How does an antibody grip a surface where acidic side chains, hydrophobic patches and bare backbone lie side by side? Each calls for different chemistry, and a side chain that suits one may sit badly against its neighbor. That was the problem posed by this site on prophage pi2 protein 38, which spans helices, strands and loops.

The target sequence: MKLVEFAELLTETGLIIQYHSFKKGQAPNPPYVVYTAGRPVVQLGDNQQEFKVDTVIVELVTDKKELALEEKLENLLNQSKFFFEKEDETYIDSEELFVVTYSVYLY

The starting antibody Fv: VH: QVQLVQSGAEVKKPGSSVKVSCKASGYTSYNSNIHWVRQAPGQGLEWIGVINPEYGSTAYNQKFKGRATITADKSTSTAYMELSSLRSEDTAVYYCARRGPREDGYYIQFGVWGQGTLVTVSS VL: QIQLTQSPSSLSASVGDRVTITCSASSSVLSLYWYQQKPGKAPKAWIYKASNLESGVPSRFSGSGSGTDYTLTISSLQPEDFATYYCQQPEILPLTFGGGTKVEIK

Computed backbone of the complex, before any changes:
Amino acid sequence: MKLVEFAELLTETGLIIQYHSFKKGQAPNPPYVVYTAGRPVVQLGDNQQEFKVDTVIVELVTDKKELALEEKLENLLNQSKFFFEKEDETYIDSEELFVVTYSVYLY
Amino acid sequence: QVQLVQSGAEVKKPGSSVKVSCKASGYTSYNSNIHWVRQAPGQGLEWIGVINPEYGSTAYNQKFKGRATITADKSTSTAYMELSSLRSEDTAVYYCARRGPREDGYYIQFGVWGQGTLVTVSS
Amino acid sequence: QIQLTQSPSSLSASVGDRVTITCSASSSVLSLYWYQQKPGKAPKAWIYKASNLESGVPSRFSGSGSGTDYTLTISSLQPEDFATYYCQQPEILPLTFGGGTKVEIK
Repeated sequence: MKLVEFAELLTETGLIIQYHSFKKGQAPNPPYVVYTAGRPVVQLGDNQQEFKVDTVIVELVTDKKELALEEKLENLLNQSKFFFEKEDETYIDSEELFVVTYSVYLY
Repeated sequence: QVQLVQSGAEVKKPGSSVKVSCKASGYTSYNSNIHWVRQAPGQGLEWIGVINPEYGSTAYNQKFKGRATITADKSTSTAYMELSSLRSEDTAVYYCARRGPREDGYYIQFGVWGQGTLVTVSS
Repeated sequence: QIQLTQSPSSLSASVGDRVTITCSASSSVLSLYWYQQKPGKAPKAWIYKASNLESGVPSRFSGSGSGTDYTLTISSLQPEDFATYYCQQPEILPLTFGGGTKVEIK
């Protein structure tokens, strides 16, 4: 259920948001956000007991570099209880799109 | 307090186009995604597409490939859905909808609907 | 796209009866929403996130489910509950609705 809570938080961006990547030709016009379940991370608790932390991969897709929009998303994540890391920025030449990727940890 | 008011009913011939308007009252409602949904007589609900009025981004149901165009005018708080190459099976009530206001913040259910616009396509 | 199959498509029941409507998704969804629609009117948001009643919805309504299988239950059917009920998945484009369940009073 933490993924559902995270998805609701993303609606605060006001952007078009989808769970899982779009099929070719079905993507919205940018900007938009895609999120999907990431690989869980195994951690040790204070008692040395192993536990898994679920992750969410968030991709912000834009047709030009949008630093203000990145800041808006990052501020929303910072104001939440969710720890995140800004991973990669990729430019897809054939689509002329910027993709900024975040890993969000659902503790 | 958020309301969506749609343009009036239309009668169209096959092959023509229709453009339905959806005006939002309450300025804050303009910053939410506006969705378009239709309902043919005696049938269920079918999602057409969505626009983000702030950024102009859009997404469409592939079923309406090339025929539906959704736009918005920030200055009038109005969204538009245009459907071209009309067929008799496009006869339906067309709704605009958006998420409802909630003080506790986070949900995406369509809580606010326009009154509906009947579009009749007859040969 | 995610197909939502509602069952039954229609039903007829007496005042006071317990009514159960099901919605089955073609693949797992994160959450599911329910709408009530009366003839000649736009749908109304009814149940959000599978089990939460919208403001003003009588407590005789309940929702449950997760993954692919969801239900809406009316514990004691009242005359004003005559309507068509739709489920909806809001997260994977294209957004999709169930085919509807028309509830009629005997």

Every structure and binding effect described here was computed, and none was measured. Antibody residues carry the prefix H: or L: for the heavy or light chain and are numbered sequentially along each chain, while target residues have no prefix. Each design was built on the current lead, the best one up to that point, and compared with it.

We begin with a pair of edits, H:Y30T in CDR-H1 and L:L93M in CDR-L3. H:Y30 had no lasting contact with the target, whereas L:L93 lay against Q18 and F22 and hydrogen bonded to Q18 through its backbone. The pair was predicted to be advantageous, and both edits were carried forward. The methionine kept the backbone bond and rested on I16 and F22, the threonine made no steady contact, and H:Y107 gained contact with E8. A flexible methionine may fit that hydrophobic patch well, but neither edit can be credited alone.

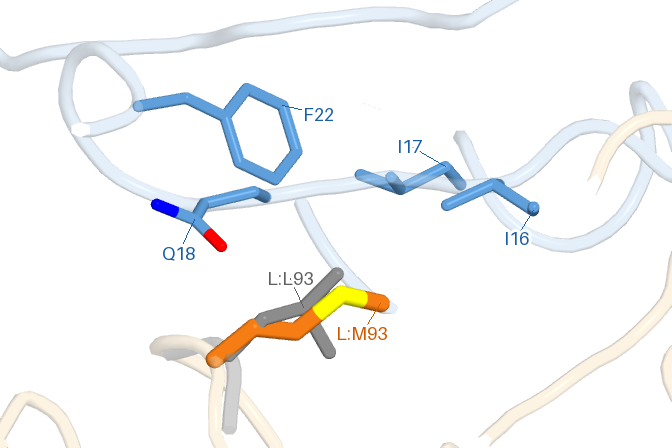
L:L93M beside I16, Q18 and F22, with the old side chain in gray, the new one in orange and target residues in blue. Throughout, dashed lines are the polar contacts of just the one model drawn; the text counts only contacts that most of the models share.

Next came H:T58V in CDR-H2 with L:S31E in CDR-L1. H:T58 hydrogen bonded to N29, in part backbone to backbone, and L:S31 only grazed V4. The modelled interaction stayed about as strong, so the current lead stood. Valine still held N29 through its backbone, suggesting that the threonine hydroxyl was dispensable. The glutamate leaned on V4 but brought its charge near E8, and contacts with L69 and Y35 were lost elsewhere, so gains and costs may have cancelled.

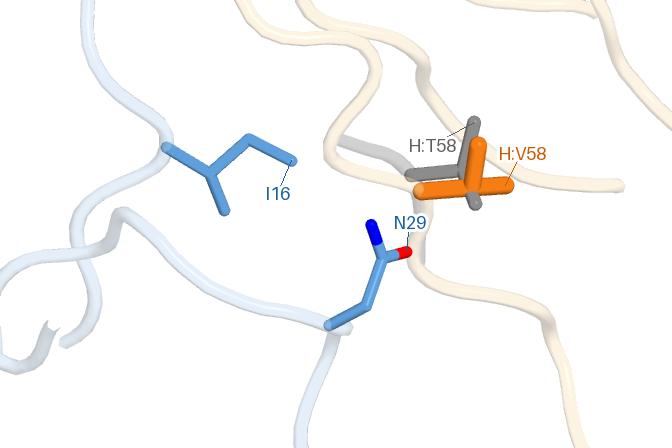
H:T58V with target residues I16 and N29.

Another design combined L:L30M and L:I92S. L:L30, in CDR-L1, nestled among L3, Y19 and Y35, and L:I92, in CDR-L3, also touched Y19. This combination was predicted to be severely damaging and was dropped. No reliable bound structure emerged, so there were no new contacts to read. Disturbing two hydrophobic neighbors of Y19 was a possible cause, although this design could not separate them.

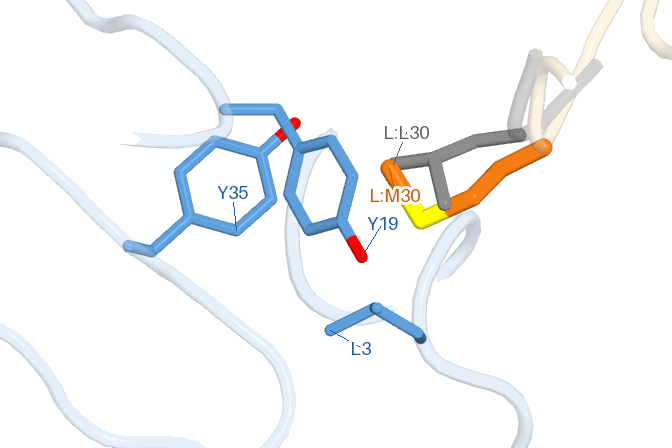
L:L30M laid onto the earlier design's pose, near L3, Y19 and Y35.

H:S57E changed a CDR-H2 serine that sat against N29 and P31 and hydrogen bonded to the P31 backbone. The edit was expected to reduce affinity sharply and was not kept. The antibody could no longer be placed with confidence. Probably a small hydroxyl fitted close to this proline-rich loop, where a longer, charged side chain could neither find room nor replace the bond.

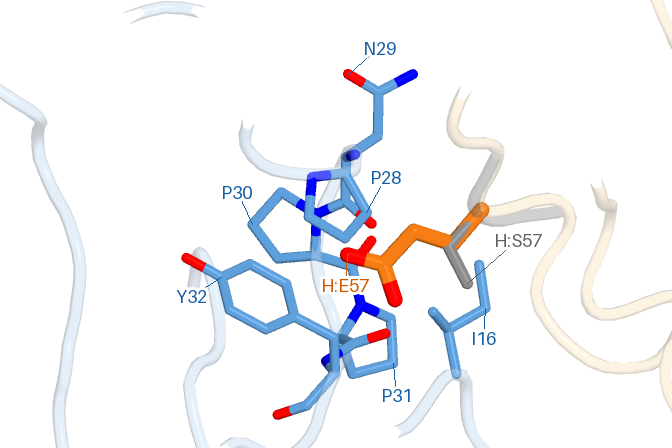
H:S57E superimposed on the earlier design's pose, beside P28, N29, P30 and P31.

H:Y106I in CDR-H3 was then paired with L:Y33N in CDR-L1. Both tyrosines made only glancing contacts, H:Y106 with T11 and E12, and L:Y33 with V4 and E8. The pair was predicted to be tolerated, without displacing the current lead. The isoleucine brushed T11, and the asparagine had no persistent partner on the target. In this setting, neither ring appeared essential.

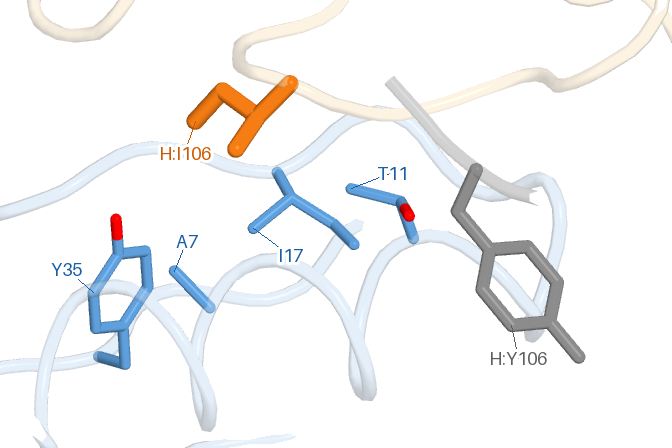
H:Y106I near A7, T11, I17 and Y35, with the old binder laid onto the new pose.

L:L30D returned to the leucine among L3, Y19 and Y35, this time as a single edit. The modelled interaction got much weaker, and the leucine stayed. The bound arrangement was too uncertain to interpret, but a carboxylate is costly to strip of water, and this largely hydrophobic cluster would offer little in return. If methionine had also caused the earlier loss, shape mattered here as well as hydrophobicity.

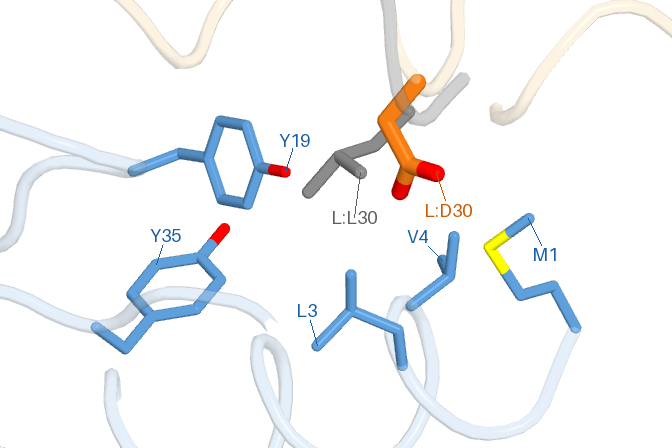
L:L30D with L3, V4, Y19 and Y35.

In CDR-H3, H:I108Y replaced an isoleucine lying along the target helix at A7, E8 and T11. Little change in affinity was expected, and the edit was set aside. The tyrosine kept A7 and T11, gave up E8 and reached Y35 with a hydrogen bond. There seemed to be room for a ring, with the new bond perhaps only repaying the lost packing.

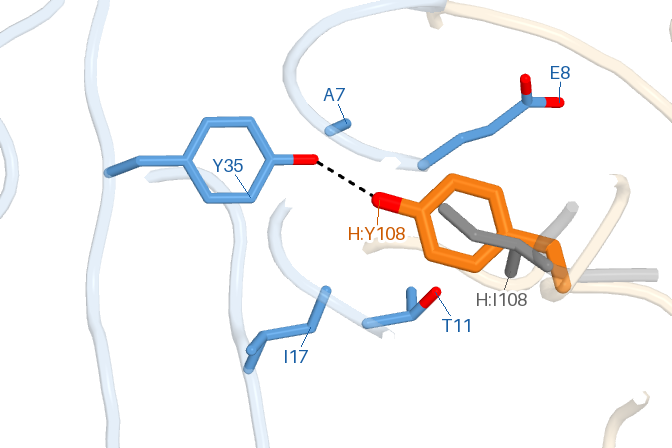
H:I108Y among A7, E8, T11 and Y35.

H:V50D altered the CDR-H2 valine that rested on I16. It was predicted to be highly damaging, so the current lead remained. No dependable complex was obtained. The likely explanation was that aspartate, although similar in size, removed a nonpolar contact and put a charge against a side chain that could not compensate for it.

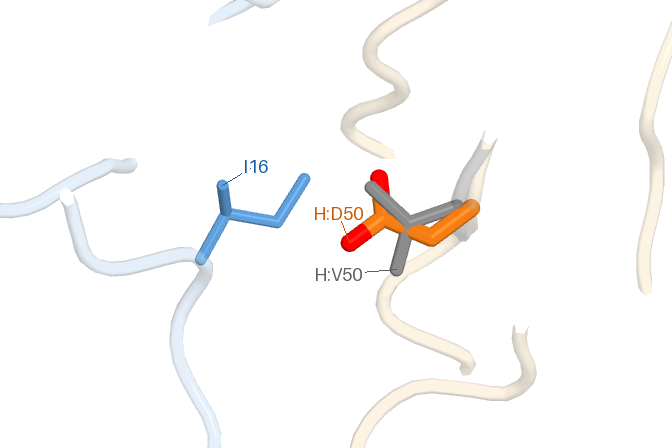
H:V50D placed on the earlier design's pose, next to I16.

L:E91F changed a CDR-L3 glutamate whose backbone hydrogen bonded to the backbone of Y19, on a target strand. This edit was expected to enhance affinity greatly, and the design became the current lead. Phenylalanine preserved that bond, and the backbone of H:Y107 gained one to T11. Those contacts hardly explained so large an effect. Plausibly it helped to remove a negative charge near an acidic helix and supply a nonpolar surface instead.

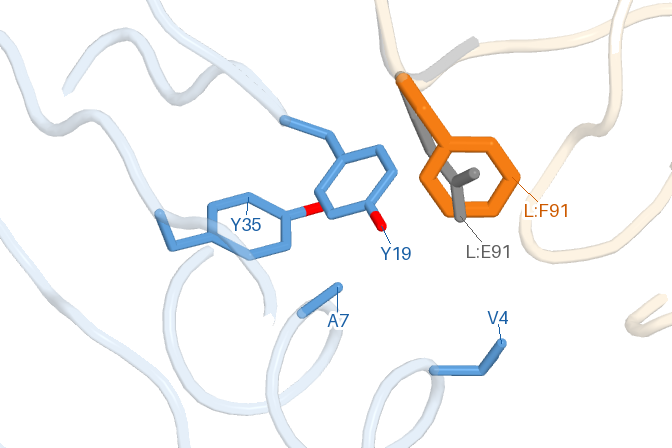
L:E91F with V4, A7, Y19 and Y35.

In CDR-L2, L:K49H replaced a lysine that lay across V4 and E8 and formed salt bridges with E5 and E8. A large reduction in affinity was predicted, and the lysine was retained. Histidine still touched V4 and E8 and hydrogen bonded to E8, while L:F91 picked up A7, but the salt bridges were gone. Being shorter and mostly neutral, histidine probably could not stand in for a long positive side chain facing these glutamates.

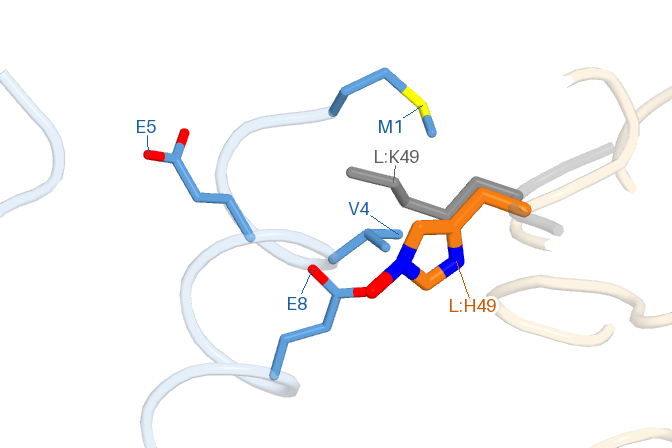
L:K49H facing V4, E5 and E8.

L:I92S was now made alone, removing the isoleucine that leaned on Y19. It was predicted to be tolerated, though it was not adopted. Serine hydrogen bonded to the Y19 backbone, apparently trading packing for a polar contact, and L:F91 again met A7. This pointed toward L:L30M as the trouble in the earlier pair, with the caveat that neighboring L:F91 had arrived in between.

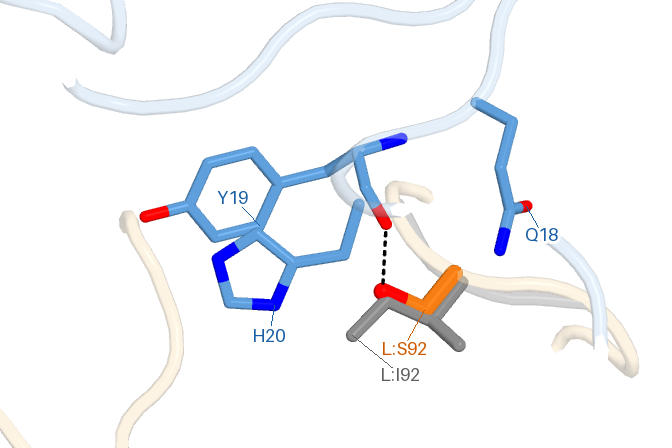
L:I92S alongside Q18, Y19 and H20 of the target.

H:Y106I also reappeared by itself, at a tyrosine that only skimmed E8 in the current lead. The modelled interaction got neither clearly stronger nor weaker, and the tyrosine stayed. Isoleucine settled against E12, while the salt bridge from H:R99 to E12 and the bond from H:Y107 to T11 disappeared. CDR-H3 seemed able to meet this helix in several roughly equivalent ways.

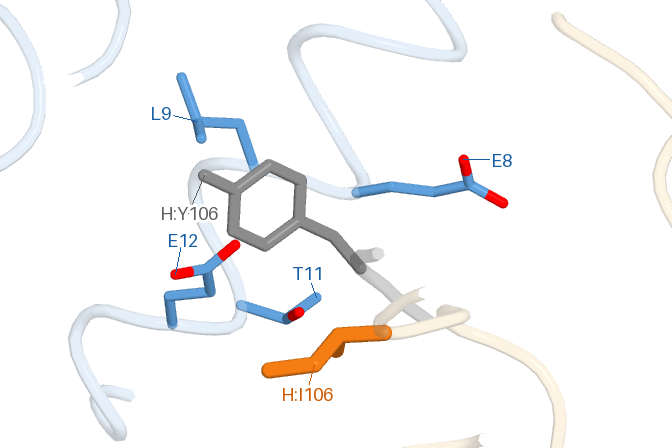
H:Y106I with E8, L9, T11 and E12.

H:Y55E exchanged a CDR-H2 tyrosine that covered L15, P31 and L69. Affinity was expected to hold about level, leaving the current lead in place. Glutamate kept P31 and L69, lost L15 and came close to the like charge of E66, while H:S57 shifted its packing from N29 to P31. Perhaps the glutamate's methylene groups supplied enough contact while its charge remained in water.

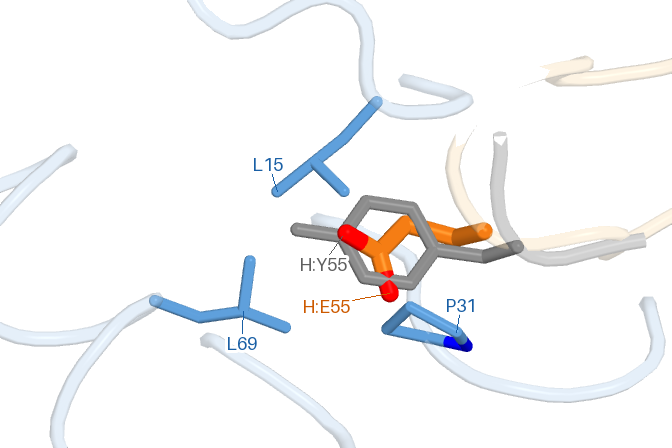
H:Y55E against L15, P31 and L69.

L:Y33V revisited the CDR-L1 tyrosine at the fringe of V4 and E8. The edit was predicted to be strongly damaging and was discarded. Valine made no steady target contact, and H:R99 lost its salt bridge to E12, although H:N31 and H:N33 gained bonds to the target backbone. The tyrosine might have supported the surrounding loops, but asparagine had been tolerated here alongside H:Y106I in an earlier lead. Any such role would therefore depend on context, and the contacts left the size of the loss unexplained.

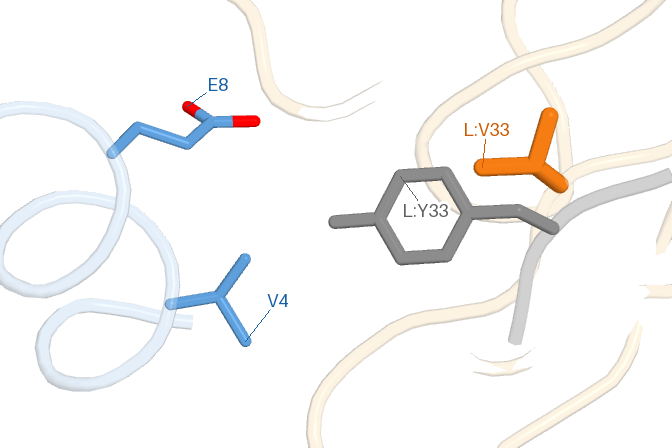
L:Y33V near V4 and E8.

H:N52S shortened a CDR-H2 residue that hydrogen bonded to the backbone of G14. The modelled interaction got stronger, and this design took over as the current lead. Serine kept the G14 bond, while nearby H:Y55 added contact with G14 and hydrogen bonds to K72 and the T13 backbone. The smaller side chain may have let the loop settle closer, so that the benefit came through a neighbor.

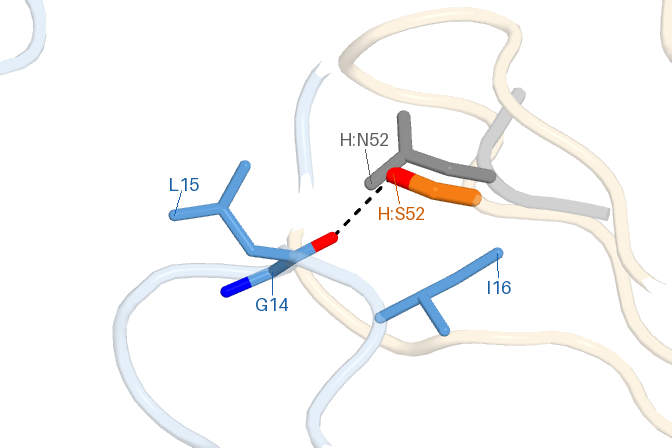
H:N52S beside G14, L15 and I16.

L:Y33K put a positive charge in place of the tyrosine that still lightly touched V4 and E8. It was expected to reduce affinity and was not carried forward. The lysine found no lasting partner, even with E8 nearby, and CDR-H3 lost contacts from H:Y106 to L9, H:Y107 to T11 and H:I108 to E8. That again suggested an indirect effect on the heavy-chain loop, at least in these later leads.

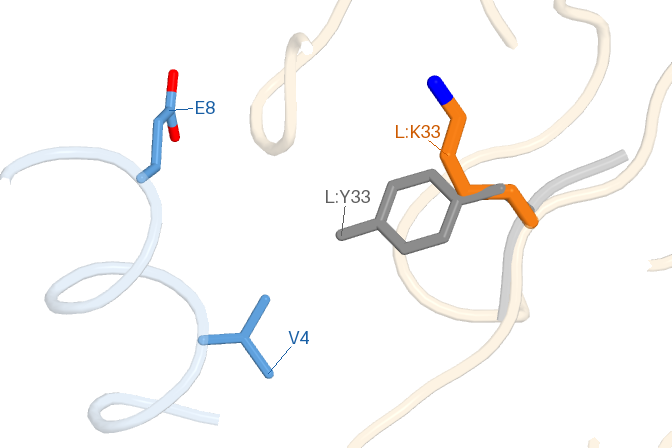
L:Y33K with V4 and E8.

H:E54L removed a CDR-H2 glutamate that formed a salt bridge with K72. The substitution was predicted to be tolerated, and the current lead was unchanged. Leucine made only faint contact with T13 and K72. The bridge was probably worth little, as is common when both charges can be satisfied by water instead.

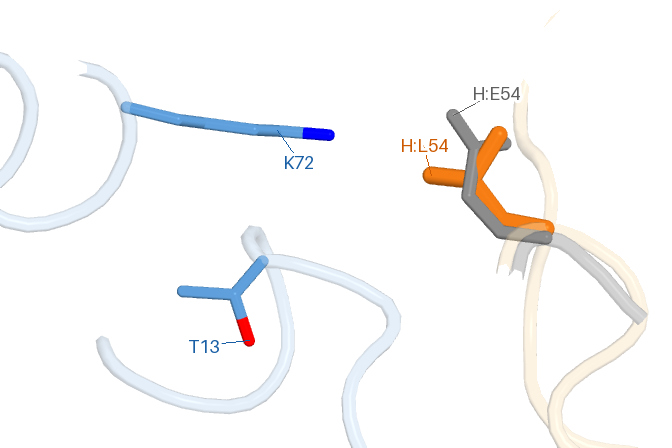
H:E54L near T13 and K72.

H:Y55F took the hydroxyl off the tyrosine that lay over G14, L15, P31 and L69 and hydrogen bonded to K72 and the T13 backbone. Predicted affinity was essentially unchanged, so the tyrosine was kept. Phenylalanine lost the hydrogen bonds but preserved the packing and rested against K72. Those bonds thus seemed dispensable, which made them an unlikely sole explanation for the benefit of H:N52S.

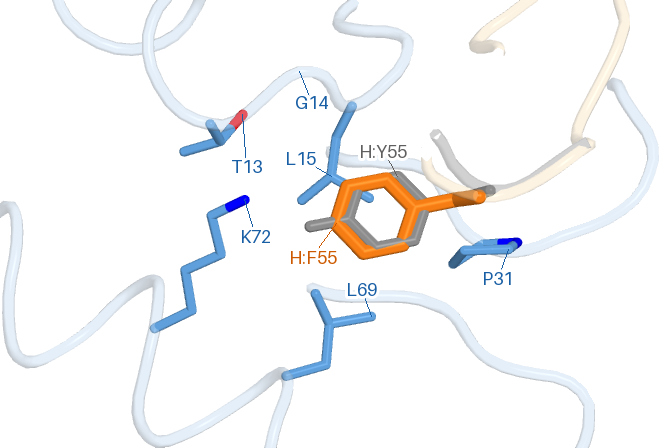
H:Y55F among T13, G14, L15, P31, L69 and K72.

The best design overall carried H:Y30T, H:N52S, L:E91F and L:L93M. It was predicted to bind much more strongly than the starting antibody, and its interface was modelled with confidence.

Its sequence: VH: QVQLVQSGAEVKKPGSSVKVSCKASGYTSTNSNIHWVRQAPGQGLEWIGVISPEYGSTAYNQKFKGRATITADKSTSTAYMELSSLRSEDTAVYYCARRGPREDGYYIQFGVWGQGTLVTVSS VL: QIQLTQSPSSLSASVGDRVTITCSASSSVLSLYWYQQKPGKAPKAWIYKASNLESGVPSRFSGSGSGTDYTLTISSLQPEDFATYYCQQPFIMPLTFGGGTKVEIK

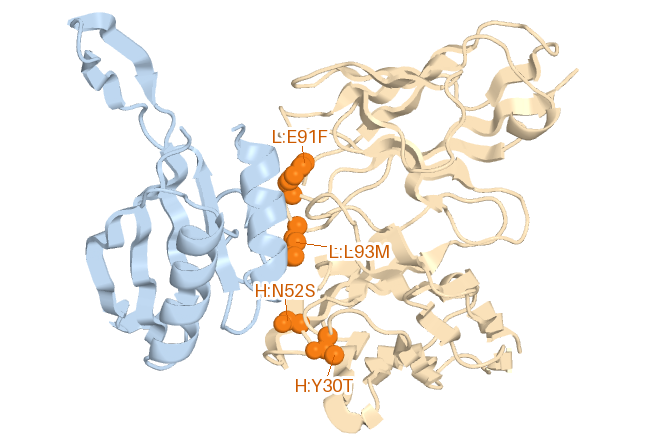
The whole final complex, with the target in pale blue, the antibody in pale orange and side chains that differ from the start as orange spheres.

So what did this target want from a binder? Along the acidic helix, the predictions favored a long positive side chain, L:K49, reaching E5 and E8, and phenylalanine over glutamate at L:91, near V4 and A7. They favored nonpolar partners for the hydrophobic patches, with L:L30 among L3, Y19 and Y35, and H:V50 on I16. L:M93 on I16 and F22 fitted that pattern, though it was tested only in a pair. Against the target's loops they favored small hydrogen-bonding residues, H:S52 at G14 and H:S57 at P31, while the antibody's own backbone held Q18, Y19 and N29.

There was more latitude at H:54, H:55, H:58, H:106, H:108, L:31 and L:92, where substitutions could leave predicted affinity about the same. The predictions argued against acidic side chains at L:30, L:91, H:50 and H:57, and against giving up the charge at L:49. In the later leads they also favored keeping L:Y33, however little of the target it touched.